# Designing a minibinder for RumA

The target is the 23S rRNA (uracil-5-)-methyltransferase RumA from Bacillota.

Target sequence, possibly a single domain: MKKVEELKEKPDIIILDPPRDGIHPKAIHKIIDFNPEQFIYVSCKPTSLARDLPIFVERGYKVEKVKCVDMFPMTPHVECVTLMSRVEK

Starting binder: MSKEEELEKIKKKARIIRDFLIENLGFSEVKVKDEYGEKSYSLLEFLIRFYKSKGIPPDILAYKKENNFNNIILAYKGIKEFIKILEKLQ

Computed backbone of the complex, before any changes:
Amino acid sequence: MKKVEELKEKPDIIILDPPRDGIHPKAIHKIIDFNPEQFIYVSCKPTSLARDLPIFVERGYKVEKVKCVDMFPMTPHVECVTLMSRVEK
Amino acid sequence: MSKEEELEKIKKKARIIRDFLIENLGFSEVKVKDEYGEKSYSLLEFLIRFYKSKGIPPDILAYKKENNFNNIILAYKGIKEFIKILEKLQ
Repeated sequence: MKKVEELKEKPDIIILDPPRDGIHPKAIHKIIDFNPEQFIYVSCKPTSLARDLPIFVERGYKVEKVKCVDMFPMTPHVECVTLMSRVEK
Repeated sequence: MSKEEELEKIKKKARIIRDFLIENLGFSEVKVKDEYGEKSYSLLEFLIRFYKSKGIPPDILAYKKENNFNNIILAYKGIKEFIKILEKLQ
């Protein structure tokens, strides 16, 4: 992998833009173990979004905002951007 | 899909993400170090350049809030590699 910049601290916000198949559940759990304050999930496939988001909710995140945009009129291309925040207690 | 059409798709995606980040998280400029020093990009310019240069959209970007003026967005090709990097920080 080519790095733009080496990560030296745990991130506060992780932005996920996975391929159409979404993210393997084990990978989601491993990323959540680092306890970021917020996730942003960018998805081009609503079914992958619907499968993956409950895992974040189960692990203590709350869905704050969902914005879906039709990328090209007259096509099935949709991009959904979701903000999830760690539930503070 | 032509190269021109693919570029327009990248730009539109970048604008959507830029707007979402500004509106919800107050993002600012992105700074990236290379062999010649540090370069600053607008958030939109960074997203466009990154998606173009990789040929495949990155799976993950990471941000550290403690860098208030120069928010850092780190991008990795693949969740597996990102997890390896995170594990080194433990």

Every structure and binding outcome here is a prediction, and none is measured.

## L61I and Q90H

Is binding better or worse with L61I and Q90H? Neither: it is predicted about equal, so the starting design remains the reference, the best design so far. In binder strand 3, Leu61 makes a backbone hydrogen bond with target Ile15 and packs against it, whereas Ile61 only grazes it. Terminal His90 loses glutamine's contact with target Phe34. The contacts don't explain why these losses are tolerated.

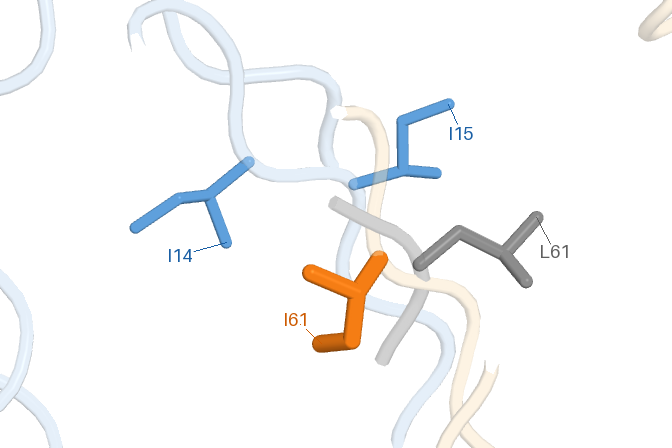
L61I, with the old side chain gray, the new one orange, and target Ile14 and Ile15 blue. Only one of the repeated predictions is pictured each time, with dashes for its possible hydrogen bonds; the discussion ignores those that don't recur across predictions.

## E23D and L86F

Do E23D and L86F help or hurt? Neither, by prediction, and the reference stays. In helix 1, Asp23 gives up only a marginal contact with target Lys67. In helix 3, Phe86 meets target Phe34 as leucine does, trading target Pro11 for Lys10, so either hydrophobic side chain seems acceptable.

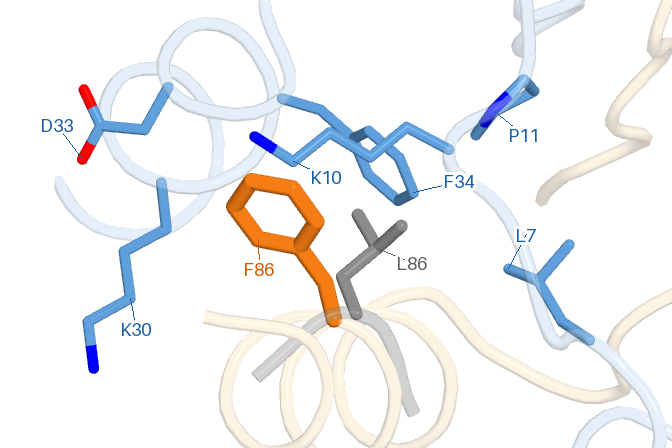
L86F near target Lys10, Pro11 and Phe34.

## D59N and L89V

What do D59N and L89V do to binding? They leave predicted binding essentially unchanged and are not kept. Strand 3's Asn59 loses the backbone bond to target Asp17, at no evident cost. The smaller Val89 in helix 3 leaves target Lys8 but still reaches Leu7, Glu9 and Lys10.

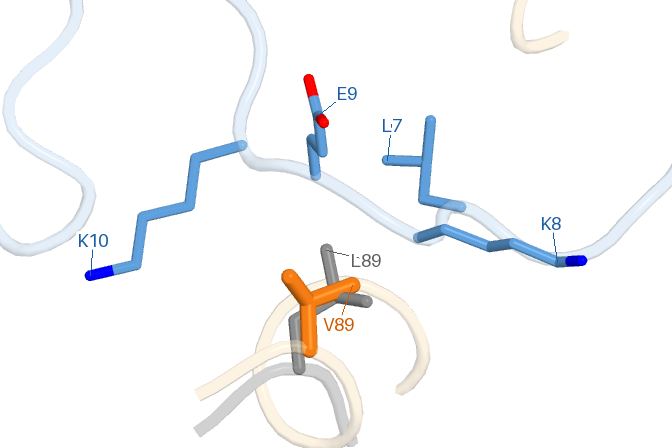
L89V beside target Leu7, Lys8, Glu9 and Lys10.

## E66P and L74A

Is the target bound less tightly after E66P and L74A? Yes, less tightly in the model, so both are dropped. Strand 4's Ala74 still touches target Leu7 but offers less hydrophobic surface than leucine. Binder position 66 has no lasting target contact, though proline could disturb strand 3. Either change may be responsible.

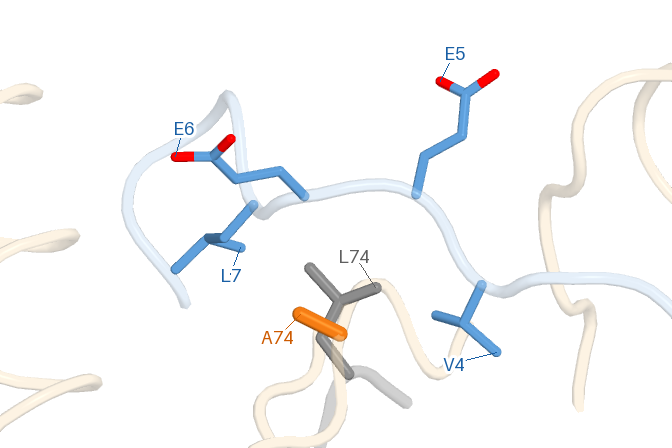
L74A beside target Val4 and Leu7.

## K9R, E23K and L61E

Which way does binding move with K9R, E23K and L61E? Downward, as computed, and the reference stands. Helix 1's Arg9 retains contact with target Phe72, while Lys23 loses a faint one with target Lys67. Glu61 leaves target Ile15, and the binder shifts, its Ile73 now pairing with that backbone. A charge facing this hydrophobic residue probably displaces strand 3.

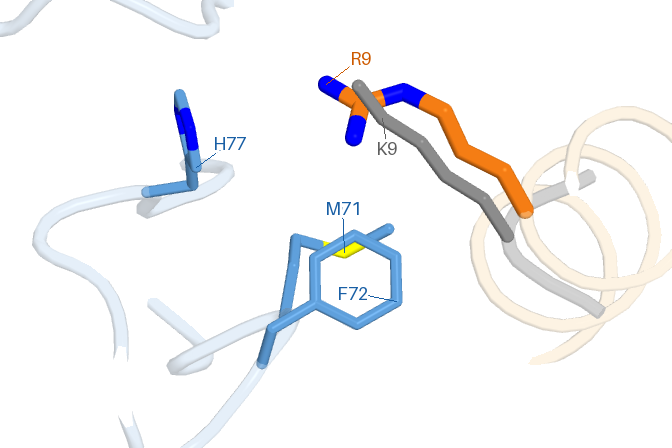
K9R near target Met71, Phe72 and His77.

## D59A, L61F and Y63F

Do D59A, L61F and Y63F leave binding better or worse? Better, by prediction, and this candidate becomes the reference. All three strand 3 positions keep their backbone bonds to the target. Phe61 still rests on target Ile15, now joined by Phe63, and binder Pro57 and Pro58 gain contacts along target Asp17 to Pro19. Fuller hydrophobic cover may help, as may removing a negative charge near Asp17.

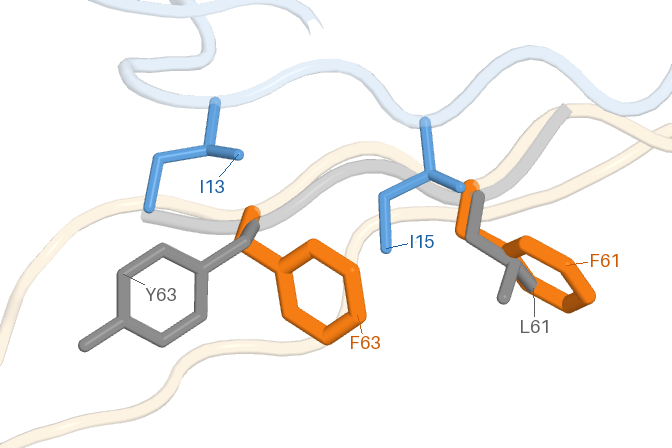
L61F and Y63F beside target Ile13 and Ile15.

## K13N and R49W

Do K13N and R49W help or hurt? They hurt predicted binding greatly and are discarded. Helix 1's Lys13 forms salt bridges with target Asp17 and Glu79, whereas the short, neutral Asn13 lies against target Met71. Helix 2's Trp49 newly reaches target Met1. Leaving the acidic pair without its positive partner is the likelier cause.

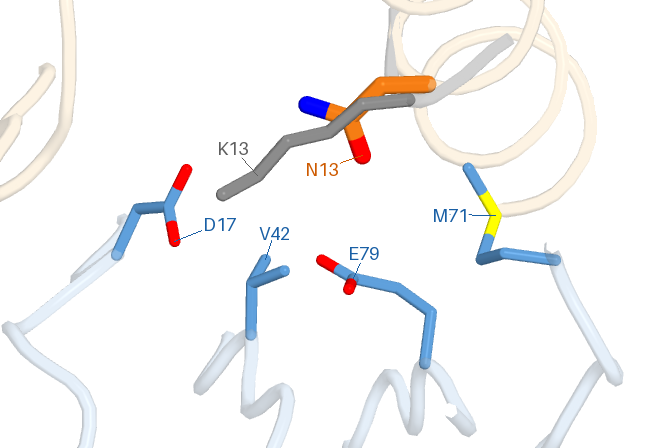
K13N among target Asp17, Met71 and Glu79.

## P57E, P58G and K65R

How do P57E, P58G and K65R affect binding? They enhance modelled binding, and all three carry forward. Loop residue 57 moves from target Asp17 to Pro19 and hydrogen-bonds to the target's Arg20 backbone. Gly58 trades proline's packing for a backbone bond with target Asp17, plausibly extending the strand pairing. Arg65 keeps lysine's contacts, including a salt bridge to target Glu37, and adds a hydrogen bond to target Gln38.

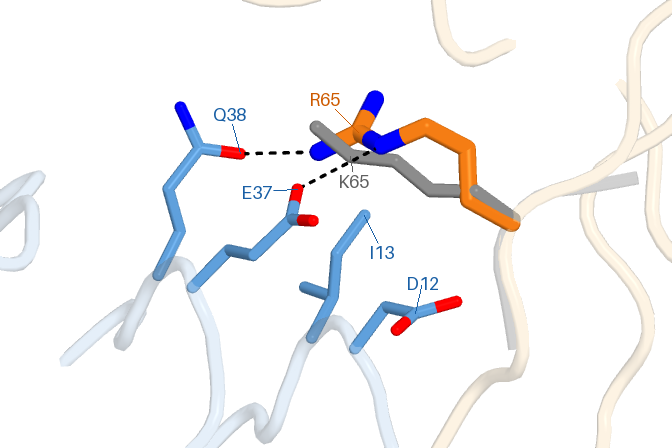
K65R with target Asp12, Ile13, Glu37 and Gln38.

## I56F, A59S and L74K

Is affinity intact after I56F, A59S and L74K? No, predicted affinity drops, and none is kept. Loop residue 56 still only brushes target Asp17, and Ser59 preserves the backbone bond there. Lys74 loses leucine's contact with target Leu7, suggesting that a charge suits this hydrophobic spot poorly.

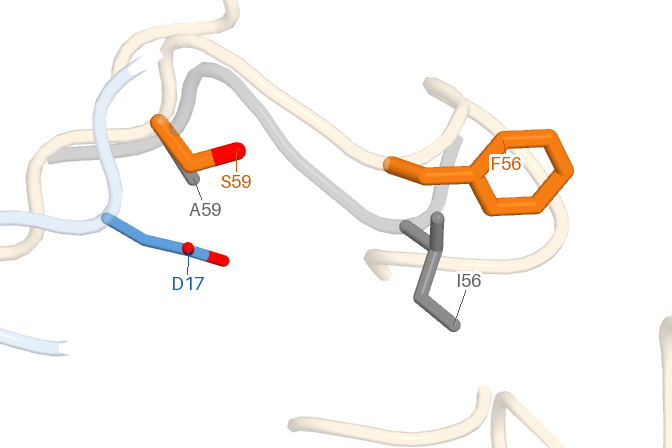
A59S and I56F around target Asp17.

## K13H and Y51K

Is the target held less tightly with K13H and Y51K? Yes, according to the prediction, so the reference remains. His13 hydrogen-bonds to target Asp17 and Glu79 but lacks lysine's salt bridge. In helix 2, Lys51 forms a salt bridge to Asp17 in place of tyrosine's hydrogen bond and packing, while binder Gly58 loses its backbone bond. Relocating the charge apparently does not compensate.

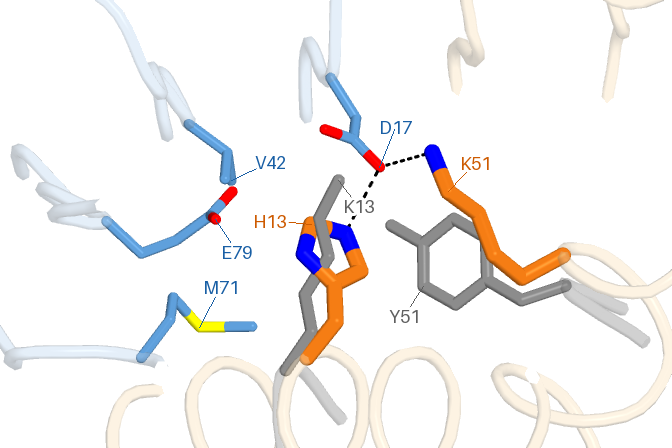
K13H and Y51K near target Asp17 and Glu79.

## K9A, F61L and F82M

In which direction do K9A, F61L and F82M move binding? Downward in the model, and they are set aside. Ala9 still touches target Phe72, and helix 3's Met82 gains contact with target Leu7. Leu61 keeps its backbone bond but stops packing against target Ile15, hinting that the larger phenylalanine fits better.

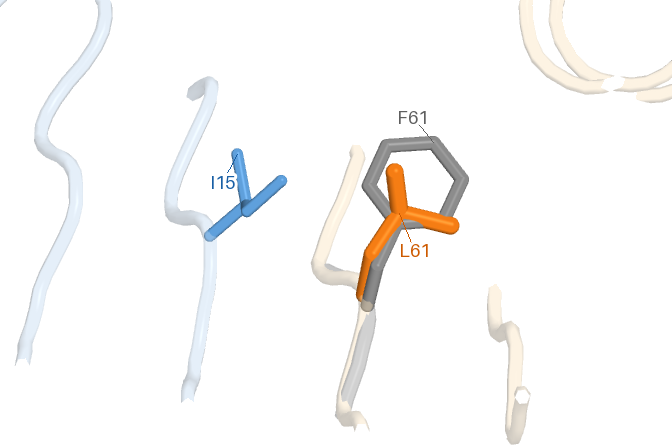
F61L beside target Ile15.

## I16G, F63Y and E81L

Do I16G, F63Y and E81L leave affinity intact? No, computed affinity falls sharply, and the reference holds. Gly16 loses isoleucine's packing against target Val69 and may also loosen helix 1, where neighbouring residues lose contacts. Tyr63 keeps its backbone bonds but no longer covers target Ile15. Binder position 81 stays off the interface.

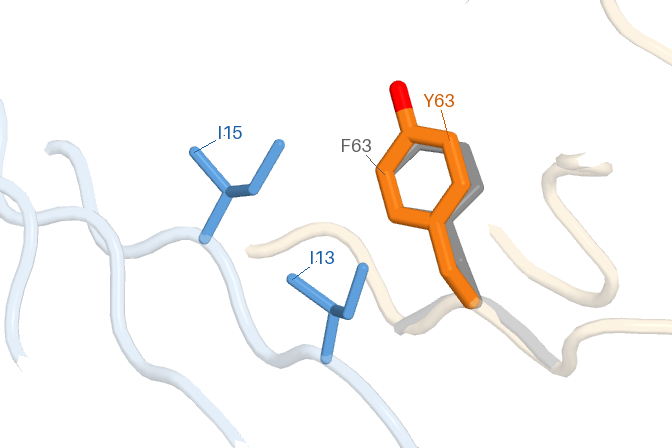
F63Y next to target Ile13 and Ile15.

## L25N, A59M and Q90R

Does the candidate with L25N, A59M and Q90R bind better or worse? Worse, by prediction, so it is dropped. Helix 1's Leu25 lies against target Gln38 and Leu83, whereas Asn25 only hydrogen-bonds to Gln38. Met59 keeps its backbone bond and position 90 remains unengaged, so lost hydrophobic packing is a plausible cause.

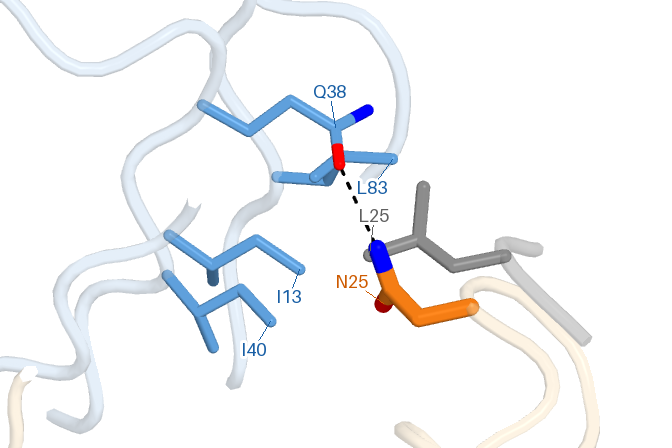
L25N near target Gln38, Ile40 and Leu83.

## I60Y, F61E and L89I

Do I60Y, F61E and L89I help or hurt? They hurt badly in the prediction and are not adopted. The binder shifts: position 60 leaves target Ile14 and Leu16, position 61 leaves target Ile15, and the backbone bonds to target Asp17 vanish. Position 89 has no stable contact either way. Both candidates carrying Glu61 shift, which implicates that charge, although the bulky Tyr60 may contribute.

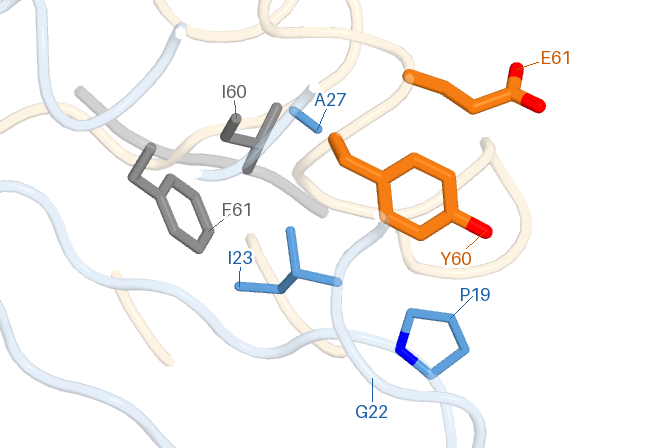
I60Y and F61E, with the old binder overlaid on the new pose, near target Pro19, Ile23 and Ala27.

## F69I and E87D

What happens to binding with F69I and E87D? Predicted binding improves, making this the new reference. Helix 3's Asp87 forms a salt bridge with target Lys30, which glutamate only skims. Strand 4's position 69 stays off the target, though nearby Ile73 gains contact with target Leu7. These gains may outweigh binder Arg65's lost bonds to target Glu37 and Gln38.

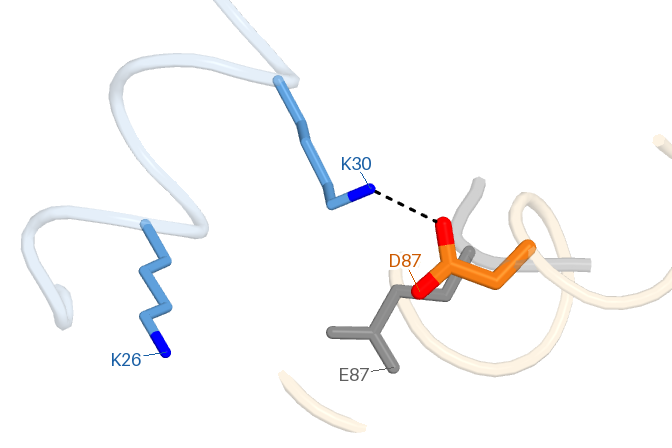
E87D beside target Lys26 and Lys30.

## K9L, L74K and D87E

Is binding looser after K9L, L74K and D87E? Yes, it is expected to be, and the reference stays. Leu9 touches target Met71 as well as Phe72, Glu87 keeps the salt bridge, and Lys74 still meets target Leu7. These contacts explain little, but every candidate replacing Leu74 fares worse.

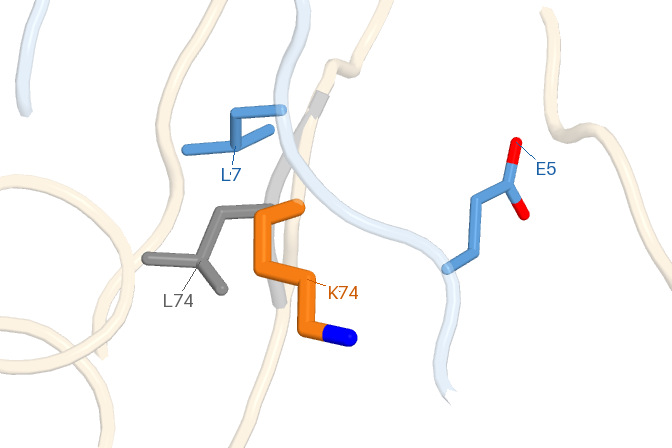
L74K near target Glu5 and Leu7.

## L21I and A62H

Where does binding go with L21I and A62H? Steeply downward, as modelled, so neither is kept. Helix 1's Ile21 preserves contact with target Ile40. Ala62 lightly touches target Leu7, Pro11, Ile13 and Ile14, whereas His62 has no lasting partner. The binder shifts and its Ala59 loses the backbone bond, suggesting that histidine is too large for this space.

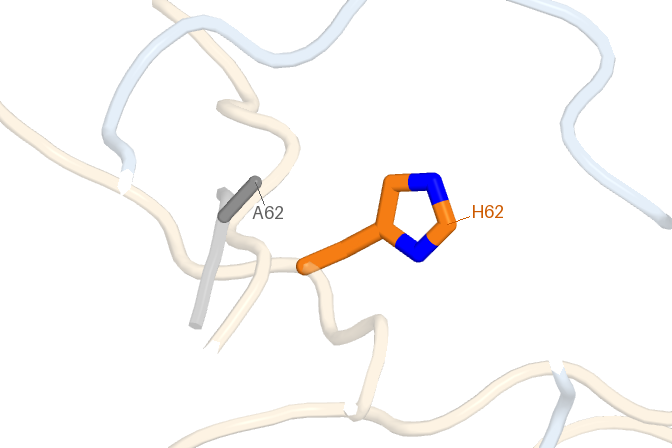
A62H, with the old binder overlaid on the new pose and no target residue close enough to show.

## What this target wants

The best design is the one reached with F69I and E87D, and it is predicted to bind far better than the start. It also carries P57E, P58G, D59A, L61F, Y63F and K65R.

Final binder: MSKEEELEKIKKKARIIRDFLIENLGFSEVKVKDEYGEKSYSLLEFLIRFYKSKGIEGAIFAFKRENNINNIILAYKGIKEFIKILDKLQ

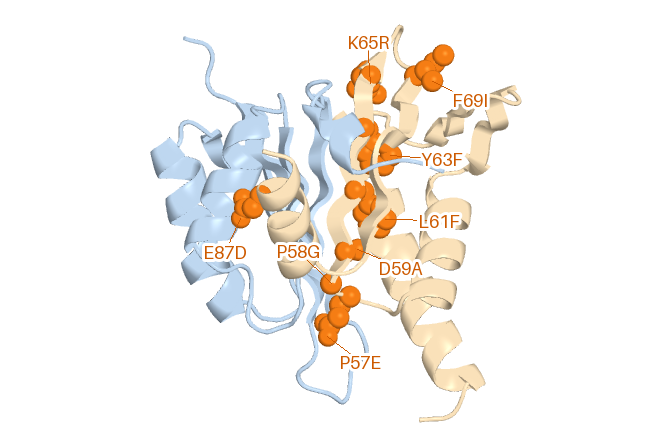
The final complex, with the target pale blue, the binder pale orange and the changed side chains as orange spheres.

Because the changes come in groups, individual roles are inferred. The predictions favor a binder strand that pairs with the target backbone from Asp12 to Asp17. On the binder, that means small residues at 58, 59 and 62, hydrophobic Ile60, and phenylalanines at 61 and 63 covering target Ile15.

Around that strand, they favor binder Lys13 and Tyr51 at target Asp17, and an acidic residue 87 facing target Lys30. Hydrophobic binder residues Ile16, Leu25 and Leu74 suit target Val69, Leu83 and Leu7, respectively.

They disfavor a negative charge at binder position 61, bulk at 62, loss of the lysine at 13, and tiny or polar replacements at 16, 25 and 74.